# Recognition of a Kribbella BON domain-containing protein by a minibinder

The target is a BON domain-containing protein from Kribbella.

Target sequence: MTTRRLMMSDEQLQGAVNTAIFFDRTVDSVAIVAEVDGGVVTLRGTVGSDREKEQTEHDVLRVDGVTAVHNELVVTALDAATRDDADLRGAVLQALALEDGVPESVDANVVDGWVTLRGTATHDQCDRAEAVVTRLEAVKGVTNDVQVVA

Starting binder: SRLSAKRVQALLLMLDYIEGLQKIVEELEENGEDEEEIEELESEIREIFERLYEVFEEEGSEEGMELVERYLDEGEPVSEIVERLKEVVRRLQ

Computed backbone of the complex, before any changes:
């Protein structure tokens, strides 16, 4: 009967995945973004070790209905200051993921609360990405380095 | 508020997931099917509420803790509790 969960909508599967990561106290769920598309989960964000990267993937693979994980988590040493930046990067990536029309190629780096947007997008997509980031209260400034195409 | 916007959003998504699980439980109950699956789903819902209680305790939210207890101890309907908890969670930001 647990096989019924394999027919979950992407919205329900998204909730299950987010909950699984949240339950894992060994990872910082604030710094991690999971995006679900047709049973495939893409992990973006920042973690402090290879072990955390592997653990997050393992947590997601255990969720009924997940068929594959694309693990794009960046591993970097985290101290108090860089953890704040990792958390903000997670918030930025989540906000971009929720904004309709911002392509997944748009990425963000965060240093001391300053966001640098990179990637490629159309003019409208680039403007949309910057607007999303500037609405976030924790952001101290934005440098928009997205390459505008067609 | 003591919680980041990202953490508030994660909690709101978790509450949406609970609502989804509860809808599945209600569908199974209406069809008179599979008490074992219902029990598993209800157990998962309870586990998520227990985790939420810990979050509210860490944040000092007596209202959040009381709402979770109304579900766990008094059996109040999941949908009503979730609606109230969303309001509490938004105020923690």
């Amino acid at each position: 009967m647990t096989t019924r969960r394999l027919m979950m909508s992407d919205e329900q599967l998204q909730g299950a995945v987010n909950t699984a990561i949240f339950f894992d106290r060994t990872v910082d769920s604030v710094a991690i973004v999971a995006e679900v598309d047709g049973g495939v989960v893409t992990l973006r964000g920042t973690v402090g070790s290879d072990r955390e990267k592997e653990q997050t993937e393992h947590d997601v693979l255990r969720v009924d209905g997940v068929t594959a994980v694309h693990n794009e988590l960046v591993v970097t040493a985290l101290d108090a200051a860089t953890r704040d930046d990792a958390d903000l990067r997670g918030a930025v990536l989540q906000a971009l993921a929720l904004e309709d029309g911002v392509p997944e190629s748009v990425d963000a780096n965060v240093v001391d609360g300053w966001v640098t947007l990179r990637g490629t997008a159309t003019h409208d997509q680039c403007d949309r990405a910057e607007a999303v980031v500037t609405r976030l209260e924790a952001v101290k400034g934005v440098t928009n380095d997205v390459q505008v195409v067609a | 508020s003591r919680l980041s916007a990202k953490r508030v959003q994660a909690l709101l998504l978790m509450l949406d997931y609970i609502e989804g699980l509860q809808k599945i439980v209600e569908e199974l109950e209406e069809n008179g099917e599979d008490e074992e699956e219902i029990e598993e789903l209800e157990s998962e819902i309870r586990e998520i509420f227990e985790r939420l209680y810990e979050v509210f305790e860490e944040e000092g939210s007596e209202e959040g803790m009381e709402l979770v207890e109304r579900y766990l101890d008094e059996g109040e309907p999941v949908s009503e509790i979730v609606e109230r908890l969303k309001e509490v969670v938004r105020r923690l930001q």

Every structure and binding outcome described here is computed rather than measured.

## Around target Phe23, Arg25 and Gln94

The first step, p.Ile48Thr, replaces an isoleucine in binder helix 2 that rests against target Phe23. With this mutation, predicted affinity falls below that of the starting design, which remains the baseline. No reliable pose emerges, but the smaller, more polar threonine probably covers the aromatic ring less well.

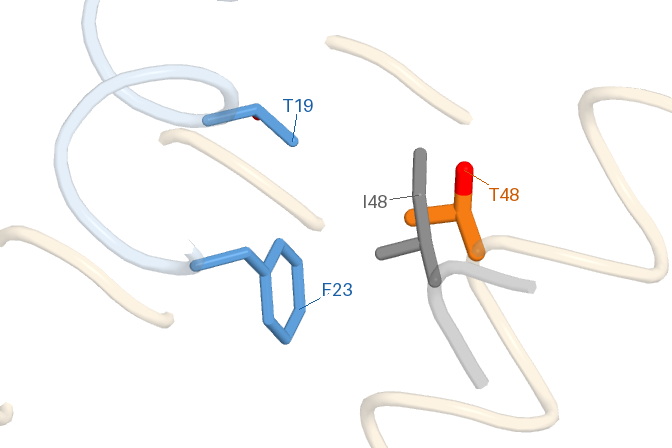
The p.Ile48Thr site beside target Thr19 and Phe23, with the old side chain gray, the new one orange and target residues blue. Throughout, dashed lines are the polar contacts of just the one model drawn; the description keeps to bonds found in a majority of the models.

Next, p.Leu13Ala/p.Glu58Gln shortens a helix 1 leucine that grazes target Asn18 and neutralizes a helix 2 glutamate that forms a salt bridge with target Arg25. Introduced into this binder, the pair is a predicted setback and is dropped. The binder's placement becomes uncertain, and the loss cannot be assigned to either mutation.

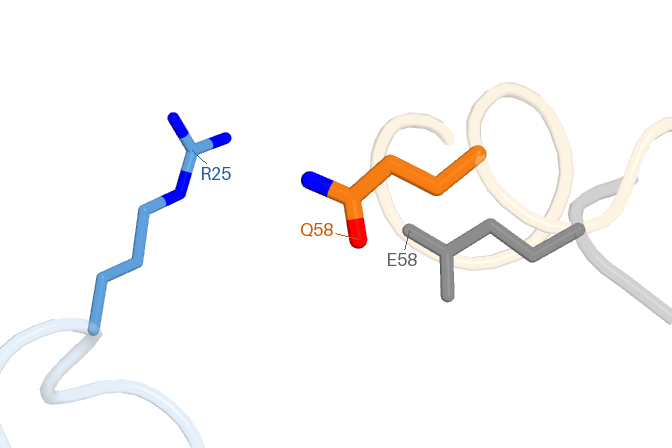
The p.Glu58Gln site beside target Arg25.

In p.Gln9Arg/p.Asp34Pro, the binder exchanges a helix 1 glutamine that brushes target Gln94 and Leu98, and a loop aspartate with no lasting target contact. In terms of predicted binding, this is a step backward, and the baseline stands. Without a dependable pose, the effects of a larger, charged side chain and a stiffer loop cannot be separated.

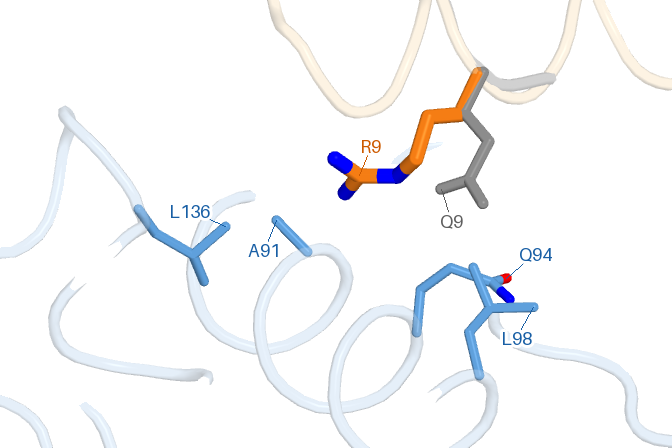
The p.Gln9Arg mutation overlaid on the earlier pose, near target Ala91, Gln94, Leu98 and Leu136.

## The target's Gly15–Ala16 surface and N-terminus

Binder Tyr17, in helix 1, lies against target Gly15 and Ala16, while Leu28 of the same helix has no regular partner on the target. Both change in p.Tyr17Met/p.Leu28Asn. The computed verdict is a large loss, and neither is kept. The complex is not convincingly placed. Glycine and alanine leave a shallow surface that may suit a flexible methionine poorly, though asparagine could also weaken the binder's helix.

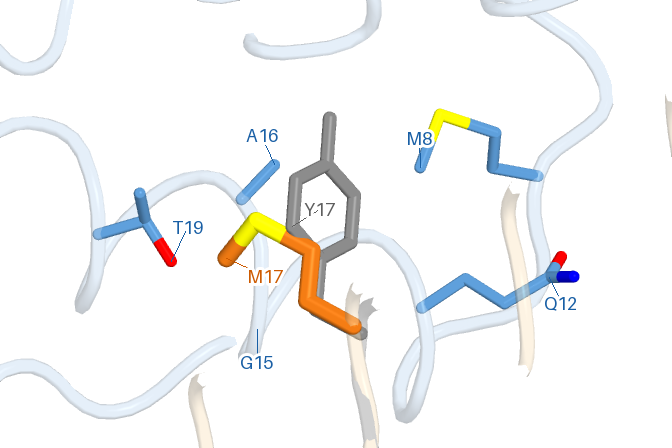
The p.Tyr17Met mutation overlaid on the earlier pose, near target Gln12, Gly15, Ala16 and Thr19.

The step p.Tyr17Lys/p.Glu37Trp replaces the same tyrosine along with a helix 2 glutamate that leans on target Arg4. With the binder so modified, predicted affinity falls sharply, and the baseline is unchanged. No trustworthy pose remains. A long, charged lysine may be ill suited to that nonpolar surface, but the tryptophan's share is unknown.

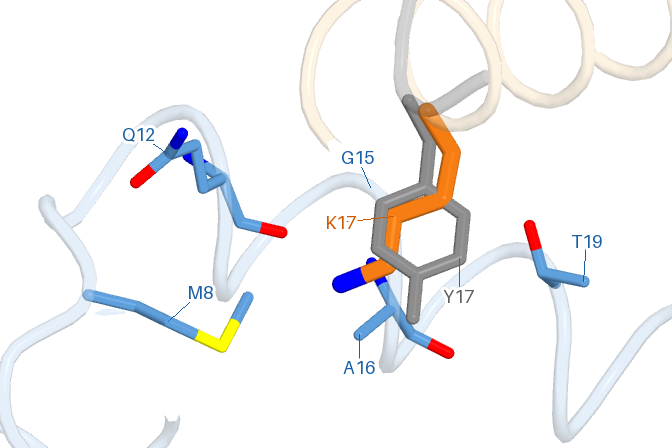
The p.Tyr17Lys mutation overlaid on the earlier pose, near target Gln12, Gly15, Ala16 and Thr19.

With p.Glu37Leu, only the glutamate against target Arg4 changes. Introduced alone, the mutation is a large improvement in predicted binding and enters the baseline. Binder Leu37 makes no persistent target contact, so its contacts do not explain the gain. Leucine may instead stabilize helix 2 or ease repulsion in a very acidic stretch of the binder.

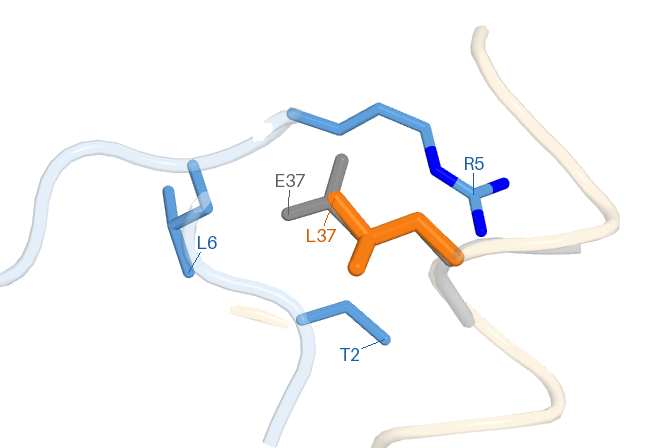
The p.Glu37Leu site near target Thr2, Arg5 and Leu6, with the old binder overlaid on the new pose.

Binder Tyr17 now touches target Gln12 as well as Gly15 and Ala16, and p.Tyr17Met replaces it alone. In modelled binding, this is a long step backward, so tyrosine stays. The variant has no well-defined pose. Here the loss belongs to one mutation, supporting the inference that methionine's flexible chain fits this surface less well than tyrosine's ring.

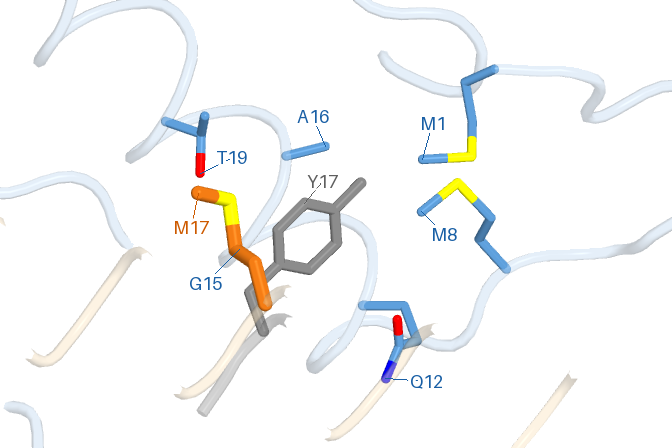
The single p.Tyr17Met mutation overlaid on the earlier pose, near target Gln12, Gly15, Ala16 and Thr19.

## The binder's helix 1 face and supporting helices

The mutation p.Gly64Leu replaces a glycine in binder helix 3 that has no regular contact with the target. The predicted verdict is neutral, and it is set aside. Leu64 also stays clear of the target. Elsewhere, binder Ile48, Leu52 and Val55 settle against target Phe23, while binder Arg51 loses its hydrogen bond to that residue's backbone and binder Lys6 leaves target Gly90 and Gln94. These changes may cancel.

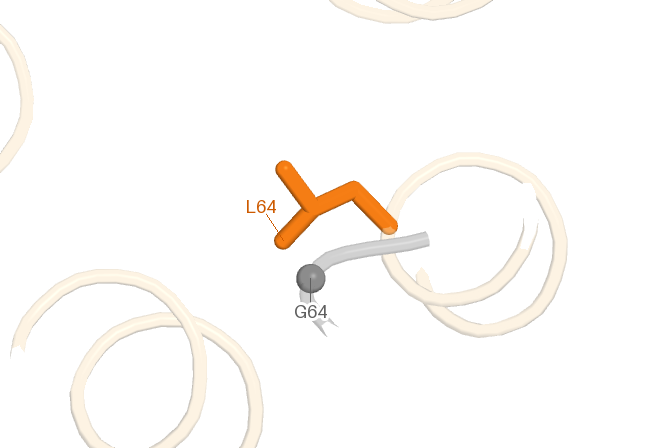
The p.Gly64Leu site, with no target residue close enough to be drawn.

Binder Lys6, in helix 1, hydrogen-bonds to the backbone of target Val30 and Ile32 and lies against Val30, Gly90 and Gln94. In p.Lys6Arg/p.Glu36Gln it changes together with a helix 2 glutamate lacking a steady target partner. Through these mutations, predicted affinity holds level, and the baseline is retained. Arg6 keeps both backbone bonds, trades target Gly90 for Ala91 and adds a hydrogen bond to target Gln94, while binder Gln36 just reaches target Arg5. Arginine seems to do much the same job as lysine.

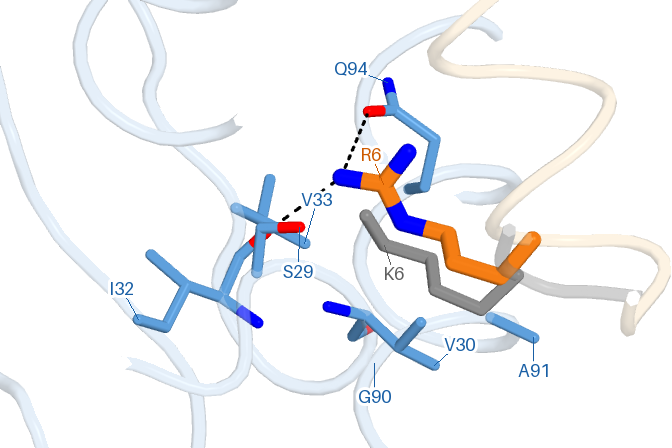
The p.Lys6Arg site among target Val30, Ile32, Gly90, Ala91 and Gln94.

Next, p.Tyr17Trp/p.Glu58His enlarges the ring on target Gln12, Gly15 and Ala16 and removes the carboxylate paired with target Arg25. Introduced together, these are a major predicted setback and are discarded. No pose is credible enough to interpret. Tryptophan may be too bulky for the site, although the histidine could contribute.

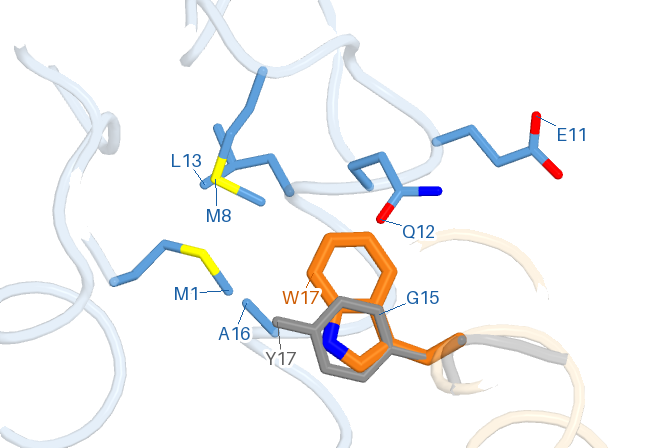
The p.Tyr17Trp mutation overlaid on the earlier pose, near target Glu11, Gln12, Gly15 and Ala16.

The step p.Ala10Lys/p.Met14Val alters successive turns of helix 1, where the alanine touches target Phe22 and the methionine touches target Thr19, Phe22 and Phe23. In terms of predicted binding, the pair improves on the baseline and is carried forward. Val14 keeps the methionine's partners. Lys10 lies along target Phe22 and Val30 and hydrogen-bonds to target Gln94 and the Ile32 backbone.

Binder Lys6 meanwhile leaves target Ile32, Gly90 and Gln94 for Asp87, and binder Ile48 and Leu52 meet target Phe23. Lysine's nonpolar stem and hydrogen-bonding tip plausibly suit the mixed surface opposite position 10, but neither mutation is tested alone.

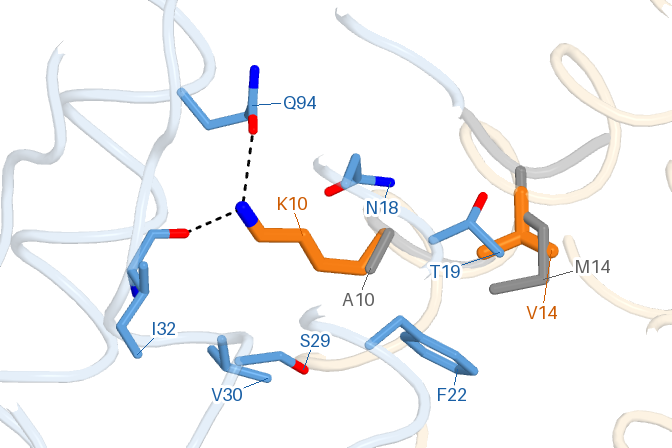
The p.Ala10Lys/p.Met14Val sites facing target Thr19, Phe22, Val30, Ile32 and Gln94.

In p.Lys10Leu/p.Glu58Gln, the binder gives up that lysine, with its bonds to target Ile32 and Gln94, and the glutamate paired with target Arg25. The computed verdict is neutral, leaving the baseline in place. The pose shifts: Leu10 rests on target Phe22, Ser29 and Val30, and Gln58 finds no lasting partner. Binder Lys6 leaves target Asp87 to touch Gln94 and bond to the Val30 backbone. This rearrangement may offset the lost polar contacts, which appear dispensable here.

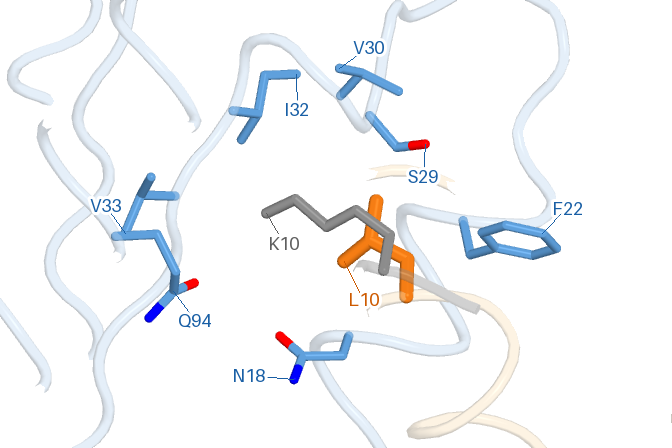
The p.Lys10Leu site facing target Phe22, Ser29, Val30, Ile32 and Gln94.

In the baseline, binder Lys6 touches target Val30 and Asp87 and forms salt bridges with Asp84 and Asp87. The step p.Lys6Gly/p.Gly64Leu removes this side chain and revisits the noncontacting glycine of helix 3. With the binder thus modified, predicted affinity rises, and both mutations join the baseline. Gly6 only skims target Val30 and Ala91, and Leu64 remains off the interface.

Binder Gln9 now rests on target Ala91 and hydrogen-bonds to its backbone, and binder Lys10 reaches target Ser29. Target Phe23 loses its contact with binder Val14 and its backbone bond to binder Arg51. Since p.Gly64Leu alone is neutral on an earlier baseline, removing the lysine is the likelier cause, perhaps by letting helix 1 sit closer.

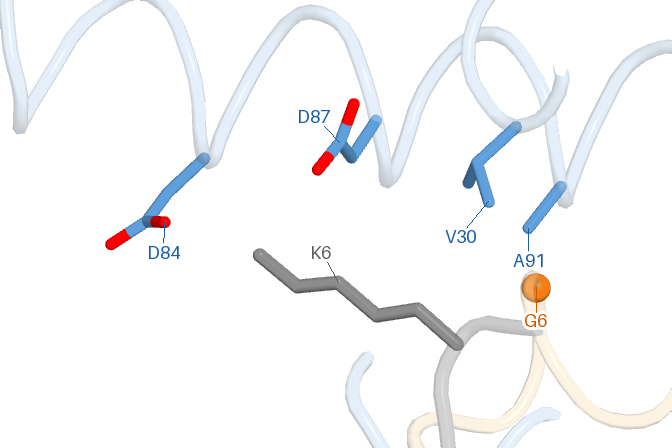
The p.Lys6Gly site near target Val30, Asp84, Asp87 and Ala91.

## Along the target's N-terminal region

The pair p.Tyr17Ser/p.Asp34Trp replaces the tyrosine, now on target Gly15, Ala16 and Thr19, and the loop aspartate that has no steady target contact. Introduced into this binder, it is predicted to be neutral and is not adopted. Ser17 keeps only target Gly15, Trp34 grazes target Thr3, and binder Val14 regains target Phe23. The ring is therefore not always required. A small residue may fit where long or bulkier ones do not, or the tryptophan and the accumulated mutations may compensate.

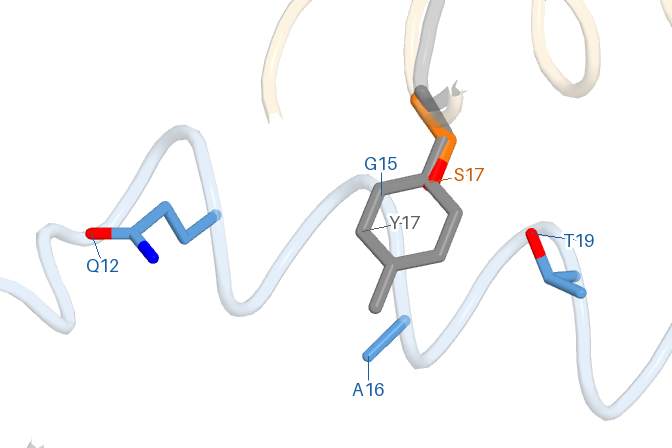
The p.Tyr17Ser site facing target Gln12, Gly15, Ala16 and Thr19.

The mutation p.Glu40Ala trims a helix 2 glutamate in glancing contact with target Arg5. For predicted binding, it is neither a gain nor a loss, and the baseline stands. Ala40 has no stable target contact, suggesting that the glutamate's light touch contributes little.

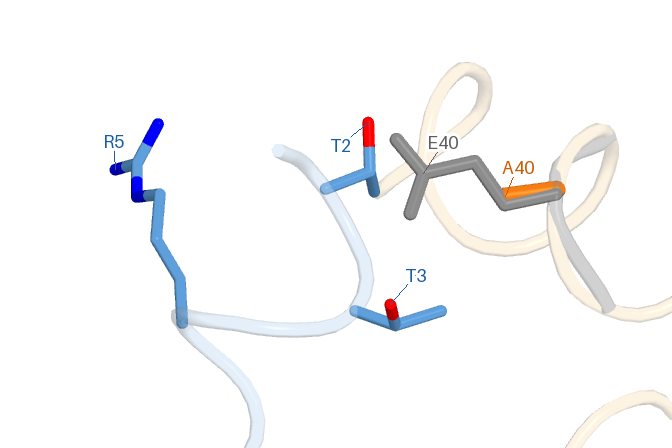
The p.Glu40Ala site near target Thr2, Thr3 and Arg5.

## The interface as a whole

The best design carries p.Lys6Gly/p.Ala10Lys/p.Met14Val/p.Glu37Leu/p.Gly64Leu. It has a confidently modelled interface and is predicted to bind far better than the starting binder.

Final binder: SRLSAGRVQKLLLVLDYIEGLQKIVEELEENGEDEELIEELESEIREIFERLYEVFEEEGSEELMELVERYLDEGEPVSEIVERLKEVVRRLQ

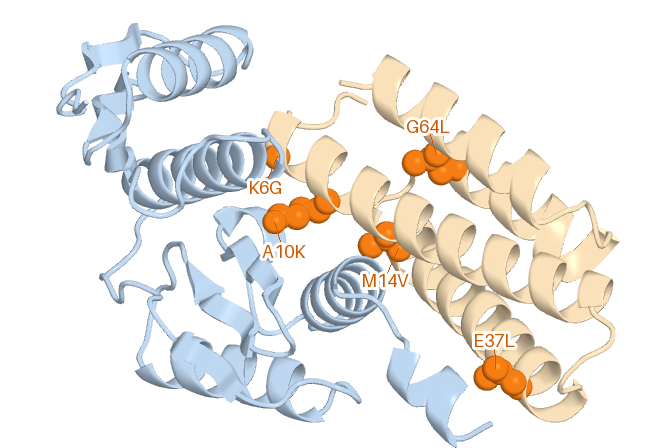
The final complex, with the target pale blue, the binder pale orange and side chains that differ from the start as orange spheres.

The predictions favor a binder that covers the target's two neighboring phenylalanines with hydrocarbon. Binder Arg7, Lys10, Leu11 and Val14 surround target Phe22, while binder Ile48, Arg51, Leu52 and Val55 cover target Phe23. Position 10 accommodates lysine, which also bonds to target Ile32 and Gln94, or leucine in a shifted pose. Glycine at binder position 6 is favored alongside Leu64, with binder Gln9 bonding to the backbone of target Ala91. Leucine is strongly preferred to glutamate at binder position 37, despite making no steady contact. Binder Glu58 pairs with target Arg25, though that bridge is not always needed.

Against target Gly15 and Ala16, the predictions favor keeping binder Tyr17, with serine tolerated in one combination. They argue against methionine there, against lysine and tryptophan on the weaker evidence of paired mutations, and against a small, polar threonine at binder position 48.